The target is the Janus/ocnus family protein ocnus, from Diptera.

Target sequence: MVDAKLDALETVNIDEGRFKYILIKVYGKEQTDGTEPSKLIVRGFTRSGFHSDIYDEVTELLQPLGLDSECLGGGKIEHRPDLKHIRIFSYSQGFGKADHYEARKLLLTKYPDYKIEVSDSDAY

Starting nanobody: QVQLQESGGGLVQAGGSLRLSCAASGRTLILNTMGWFRQAPGKEREFVATIRRRSGSTYYTDSVKGRFTISRDNAKNTVYLQMNSLKPDDTAVYYCAASSGLRLDGTDGESRIYWGQGTQVTVSS

The two are predicted to dock like this:
Amino acid sequence: MVDAKLDALETVNIDEGRFKYILIKVYGKEQTDGTEPSKLIVRGFTRSGFHSDIYDEVTELLQPLGLDSECLGGGKIEHRPDLKHIRIFSYSQGFGKADHYEARKLLLTKYPDYKIEVSDSDAY
Amino acid sequence: QVQLQESGGGLVQAGGSLRLSCAASGRTLILNTMGWFRQAPGKEREFVATIRRRSGSTYYTDSVKGRFTISRDNAKNTVYLQMNSLKPDDTAVYYCAASSGLRLDGTDGESRIYWGQGTQVTVSS
Repeated sequence: MVDAKLDALETVNIDEGRFKYILIKVYGKEQTDGTEPSKLIVRGFTRSGFHSDIYDEVTELLQPLGLDSECLGGGKIEHRPDLKHIRIFSYSQGFGKADHYEARKLLLTKYPDYKIEVSDSDAY
Repeated sequence: QVQLQESGGGLVQAGGSLRLSCAASGRTLILNTMGWFRQAPGKEREFVATIRRRSGSTYYTDSVKGRFTISRDNAKNTVYLQMNSLKPDDTAVYYCAASSGLRLDGTDGESRIYWGQGTQVTVSS
């Protein structure tokens, strides 16, 4: 059985502009065959001062759904919808650097006609 | 919102063993990393060991490798430090630490680190 609450969770939820983002692995309920379904999601909000603020918000929403999670790192996003352009860069000091190419793949599921660039430098 | 309670410290002779426990309560699902630090009298607090919540990956400072083992019981939200072959140099207050991040270094505001109150370990010769 696929976990319906996990499946309904948005893959991508980001603001417009420039903000911190995190890559999160979310786990569904263990199936009767012992497997544990999981899904990667991207979250980032202009209102968040720290990467941990994003994770706090997400886990507050996941808790009543019974969904466990793990933050796999972070960075920053610049989202220019007027140009259909996203740039992914930087890292989280606390969570480490996310796999920005994985984040790009997920973002393309919501923004398939965008140019999405990864700036894979060590600059913050 | 997260509380850490250590136990298991005490006095032990060199060559002996102790097992420290750290029970986490509150919003424990946000804790990706838990671990142990120690502070000897007159010295700065130093890293001892960490364990990742989901993967179980462990890391140790060099001076304790092969002697100390960190483990966890996810059902109890408890992390253990098994300390074997104890030396007088291991005498310190041992602090449990937990973070939502990968690191317990606490170098900026990006990482929230929760600390226990500490438990004394004294190794006599």

All structures and outcomes here are computed predictions, with no experimental confirmation.

## Trial 1: I30K/E110T

With I30K/E110T, predicted binding dropped. In the starting nanobody, CDR1 Ile30 rested against target Thr59, while CDR3 Glu110 had a salt bridge to target Lys20 and hydrogen bonds to target His51 and Tyr124. The variant could not be placed reliably on the target, and neither mutation could be blamed alone. The starting sequence remained the working design.

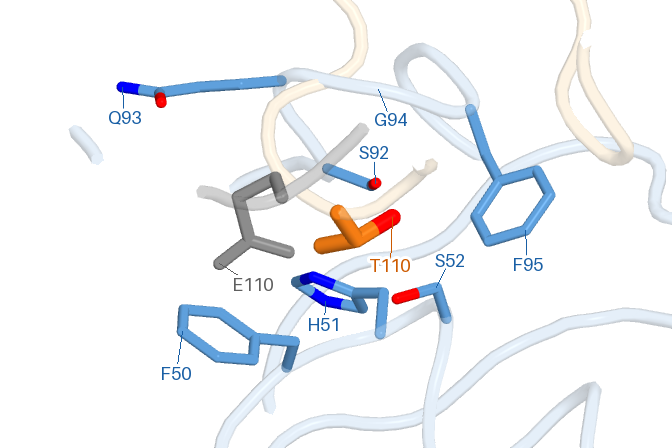
E110T laid onto the earlier pose near target Phe50, His51 and Gln93, with the old side chain gray, the new one orange and target residues blue. In every panel, a dashed line is a polar contact in that particular model; the text counts only contacts that most of the models share.

## Trial 2: R54P

R54P left the nanobody a weaker predicted binder. Its Arg54, in CDR2, had formed salt bridges with target Glu36 and Asp68 and lain against Tyr27 and Glu70. No dependable pose emerged with proline, which removes the charge and restricts the backbone. Either change could have mattered.

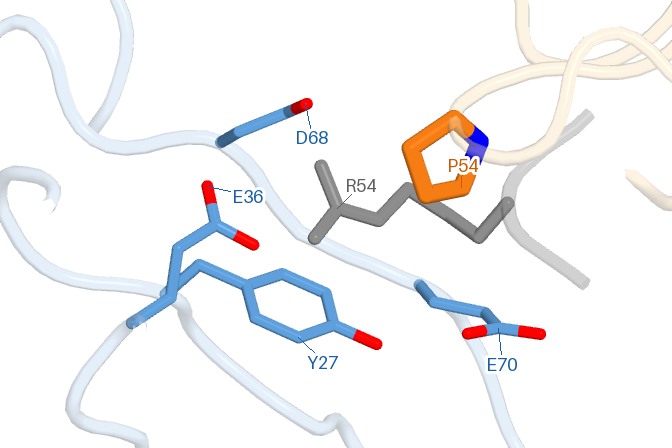
R54P beside target Tyr27, Glu36, Asp68 and Glu70.

## Trial 3: N32Q/S111M

N32Q/S111M sent predicted binding far above that of the working design. In CDR1, Asn32 had only grazed the target, whereas the longer Gln32 reached target Tyr55 and Cys71 and hydrogen-bonded to the Cys71 backbone. In CDR3, Ser111 had contacted target Gly94, and Met111 added Ser52 and Phe95.

Elsewhere on the binder, Leu29 picked up target Gln63, Glu110 lost its bond to the target's His51 backbone, and Arg112 lost its salt bridges to target Asp53 and Asp56. Better packing plausibly outweighed those losses, though each mutation's share is unknown. Both were carried forward.

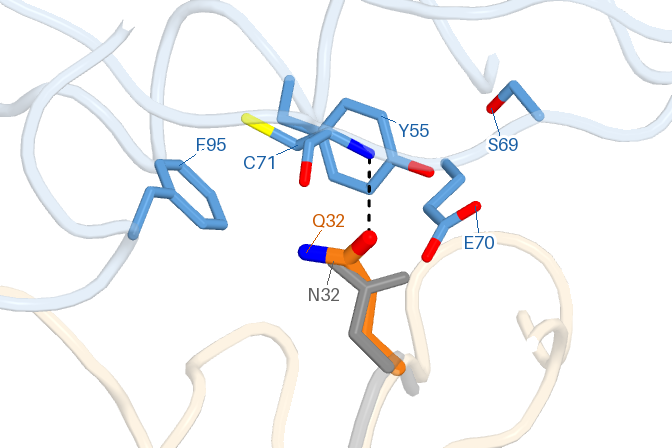
N32Q among target Tyr55, Ser69, Glu70, Cys71 and Phe95.

## Trial 4: R54K

R54K was tried, and modelled binding fell. Binder Lys54 kept the salt bridges to target Glu36 and Asp68 and the contact with Tyr27, but no longer lay against Glu70. A new hydrogen bond from binder Glu110 to the target's Gly94 backbone did not compensate. Arginine's broad, flat end probably supplied a fit that charge alone could not, and Arg54 stayed.

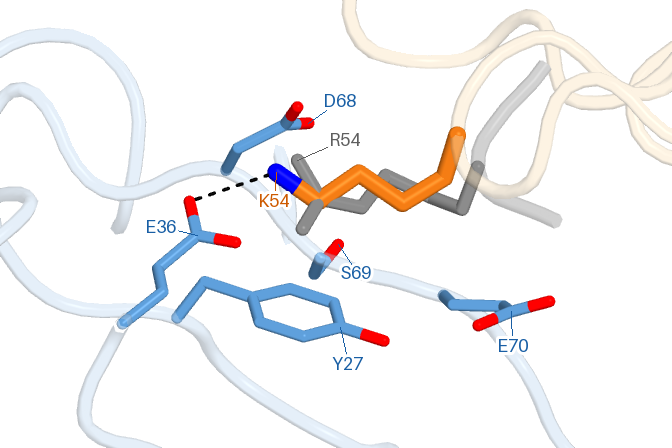
R54K with target Tyr27, Glu36, Asp68 and Glu70.

## Trial 5: R27Y/D108E

R27Y/D108E made for a much weaker predicted binder. In the working design, CDR1 Arg27 paired with target Glu60 and hydrogen-bonded to Thr59 and the Asp56 backbone. CDR3 Asp108 sat against target Gln93 and Gly94, bonding to the latter's backbone. Tyrosine gives up the charge, and glutamate may be too long for that backbone bond, but the variant had no trustworthy pose in which to check either idea.

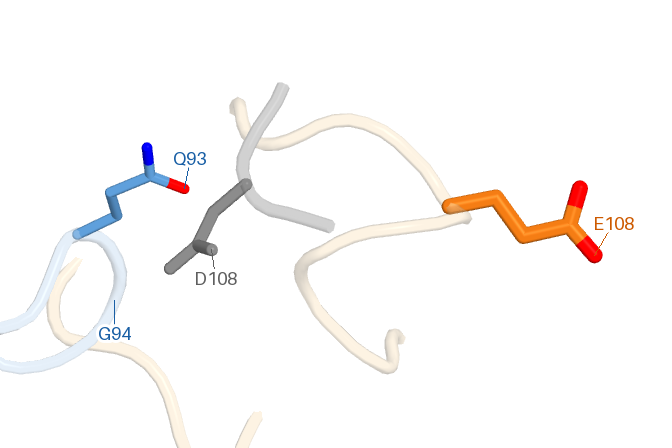
D108E laid onto the earlier pose beside target Gln93 and Gly94.

## Trial 6: L29P/I30V

L29P/I30V put computed binding far below that of the working design. Binder Leu29 had touched target Gln63 and Asp68, and binder Ile30 had touched target Thr59. Proline may have distorted CDR1 while valine shortened its reach, although the variant's placement was too uncertain to tell.

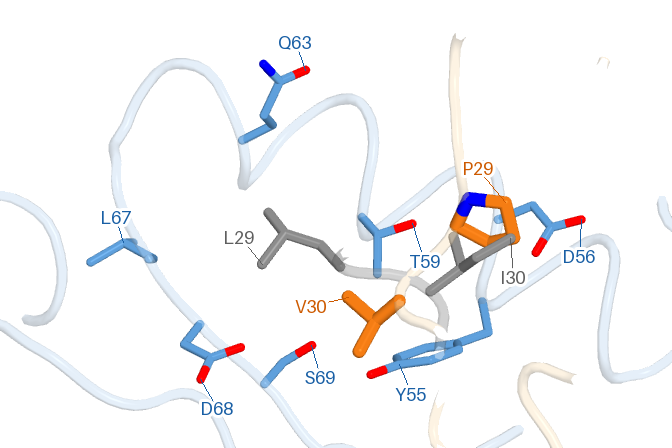
L29P/I30V near target Tyr55, Thr59, Gln63 and Asp68.

## Trial 7: I30K

With I30K alone, predicted binding rose sharply. Binder Lys30 retained isoleucine's contact with target Thr59, added packing against Tyr55 and formed a salt bridge with Asp56. Lysine seems suited to this target helix because its carbon chain can lie along the surface while its amine meets an acid. I30K joined the working design, despite having been half of the losing pair in trial 1.

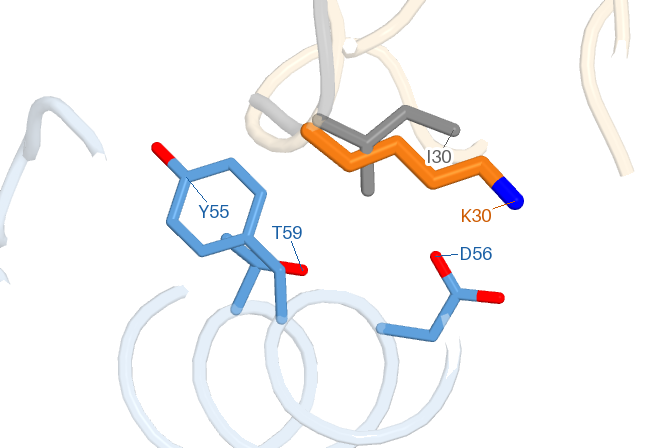
I30K beside target Tyr55, Asp56 and Thr59.

## Trial 8: E110T

E110T left the nanobody about as good a predicted binder as before. Binder Thr110 kept the packing against target Phe50 and the backbone hydrogen bond with Ser52, while giving up glutamate's contacts with target His51 and Ser92, which were apparently dispensable. The mutation was not adopted here. Both trial 1 mutations were now present without harm, suggesting that their effect depended on the N32Q/S111M background.

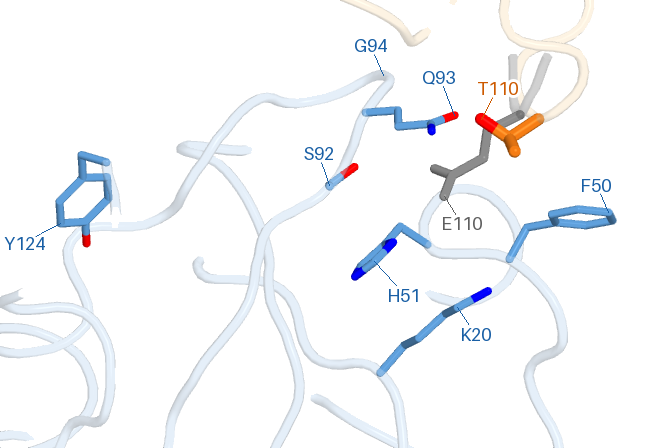
E110T among target Lys20, Phe50, His51, Ser92 and Tyr124.

## Trial 9: R54Y/S100A

R54Y/S100A took modelled binding steeply down from the working design. Tyrosine could not replace binder Arg54's salt bridges to target Glu36 and Asp68, and alanine removed the hydroxyl from CDR3 Ser100, which had rested on target Phe95. No reliable complex was predicted. Earlier results make position 54 a suspect, but they do not clear S100A.

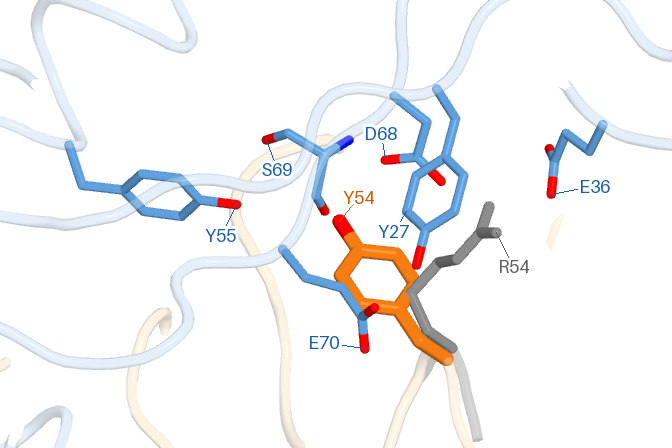
R54Y laid onto the earlier pose near target Tyr27, Glu36, Asp68 and Glu70.

## Trial 10: S100Y

S100Y was tried, and predicted binding fell heavily. Binder Ser100 had fitted against target Phe95, whereas the tyrosine variant had no convincing pose. An aromatic partner for phenylalanine can look attractive, but there was probably too little room for a ring.

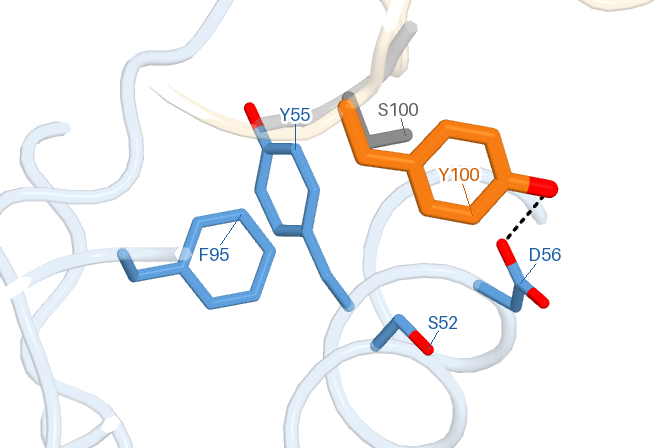
S100Y with target Ser52, Tyr55, Asp56 and Phe95.

## Trial 11: R54I

R54I produced a far weaker binder in the prediction, with no settled placement on the target. Isoleucine is short, branched and uncharged, so it presumably left the target's Glu36 and Asp68 without the partner that binder Arg54 had provided.

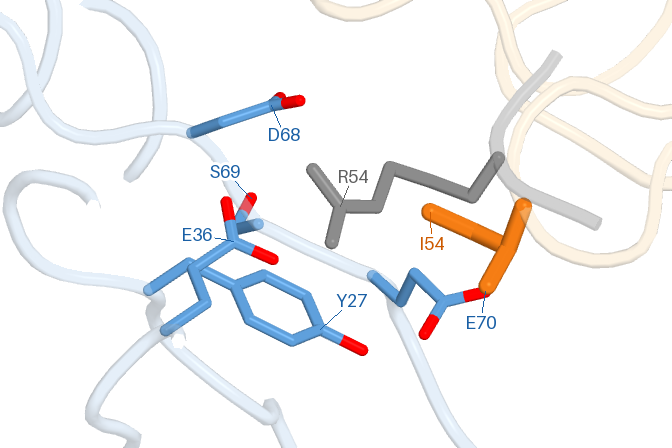
R54I laid onto the earlier pose beside target Tyr27, Glu36, Asp68 and Glu70.

## Trial 12: R54F

R54F brought computed binding far below that of the working design. A ring at binder position 54 might in principle stack with target Tyr27, but no credible pose supported that. As with isoleucine, a hydrophobic side chain seemed a poor match for the acidic patch that arginine had engaged.

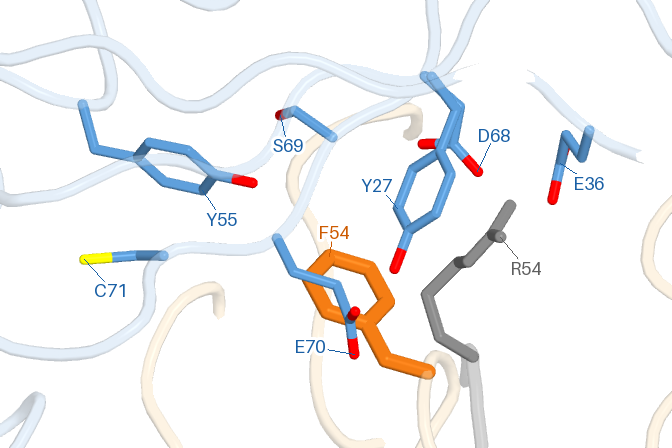
R54F laid onto the earlier pose among target Tyr27, Glu36, Tyr55, Asp68 and Glu70.

## Trial 13: K30S/L102G

With K30S/L102G, modelled binding dropped sharply. Binder Ser30 still touched target Tyr55 and Thr59, but offered Asp56 a hydrogen bond in place of a salt bridge. In CDR3, Leu102 had leaned on target Phe95 and made a backbone-to-backbone hydrogen bond with Gly94, whereas glycine hardly met the target. Both sites lost an interaction, so either could have contributed.

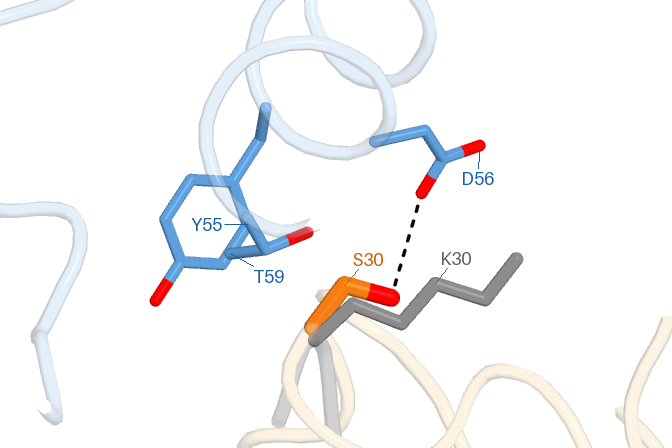
K30S beside target Tyr55, Asp56 and Thr59.

## Trial 14: G101R/E110D

G101R/E110D left a weaker predicted binder. Despite its size, CDR3 Arg101 only skimmed target Gly94, and the neighbouring binder Leu102 lost its packing against target Phe95. Binder Asp110 kept much the same partners as glutamate: target Phe50, His51, Ser52 and Ser92. A disturbed CDR3 is a plausible explanation, though neither mutation was tested alone.

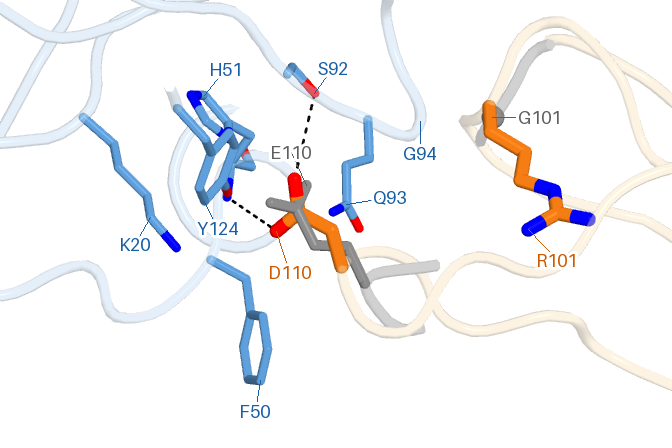
G101R/E110D near target Phe50, His51, Ser92 and Gly94.

## Trial 15: S100T

S100T lowered predicted binding relative to the working design. Binder Ser100 had packed against target Phe95, but Thr100 made only glancing contact with it and with target Ser52. Together with S100Y, this suggested a tight site where even an added methyl group is unwelcome.

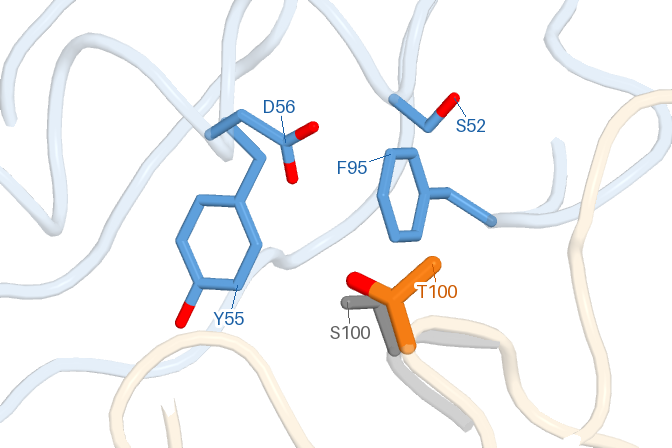
S100T among target Ser52, Tyr55, Asp56 and Phe95.

## Trial 16: G101P/L102F

G101P/L102F was tried, and computed binding fell a long way. Binder Pro101 gained packing against target Gly94 and Phe95. Binder Phe102 still met Phe95 but lacked leucine's backbone hydrogen bond to Gly94. Binder Met111 also lost target Ser52 and Phe95, although CDR2 Arg53 gained a bond to the target's Ser69 backbone. The new contacts apparently came at the cost of more useful ones in CDR3.

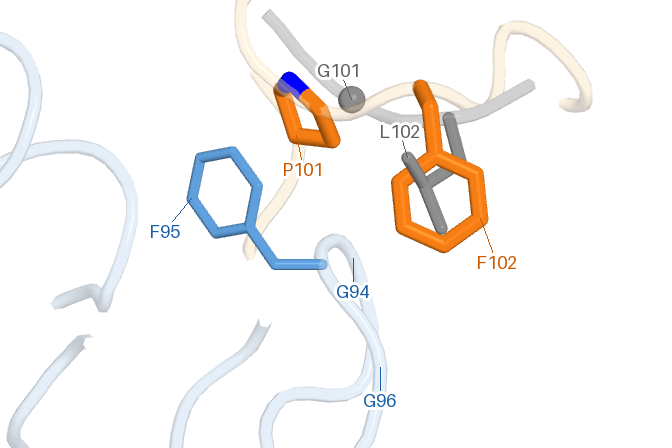
G101P/L102F beside target Gly94, Phe95 and Gly96.

## Trial 17: G109Y/E110T

G109Y/E110T made the nanobody a stronger predicted binder. Its Thr110 again kept target Phe50 and Ser52 while losing His51 and Ser92, and its Asp108 gained a hydrogen bond to target Gln93. Because E110T alone had been neutral on this same design, the gain probably involved G109Y. Yet neither glycine nor tyrosine at this CDR3 position held a steady target contact, so direct contacts do not explain it; an effect on loop shape is possible. Both mutations were kept.

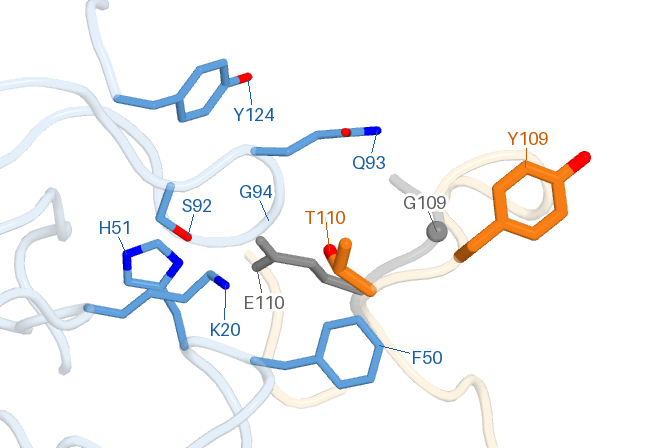
G109Y/E110T near target Phe50, His51, Ser92, Gln93 and Gly94.

## What the predictions favor

The best design carried I30K/N32Q/G109Y/E110T/S111M and was predicted to bind far better than the starting nanobody, with a confidently modelled interface.

Final nanobody: QVQLQESGGGLVQAGGSLRLSCAASGRTLKLQTMGWFRQAPGKEREFVATIRRRSGSTYYTDSVKGRFTISRDNAKNTVYLQMNSLKPDDTAVYYCAASSGLRLDGTDYTMRIYWGQGTQVTVSS

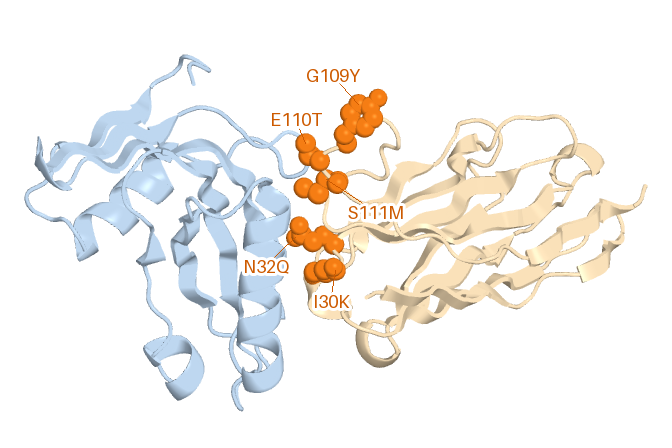
The whole final complex, with the target pale blue, the binder pale orange and side chains that differ from the start as orange spheres.

The predictions favor positive side chains facing the target's acids. In CDR1, Arg27 and Lys30 meet Glu60 and Asp56 on the target helix. In CDR2, Arg53 meets target Asp68, and Arg54 bridges Glu36 and Asp68. Every replacement tried for binder Arg54 fared worse, even lysine.

They also favor reach at binder positions 32 and 111, tested only as a pair: glutamine extends to target Tyr55 and Cys71, and methionine covers target Ser52, Gly94 and Phe95. Around the target's Gln93 to Phe95 loop, the preferred binder keeps a small Ser100, Leu102 with its backbone hydrogen bond, and a hydrogen-bonding Asp108. Binder position 110 accepts glutamate or threonine in the improved background, and Tyr109 appears to help indirectly alongside threonine.

The predictions argue against uncharged residues at binder position 54 and extra bulk at 100. Prolines in the contacting loops also call for caution, since every variant that introduced one lost predicted binding, though only R54P was tested alone.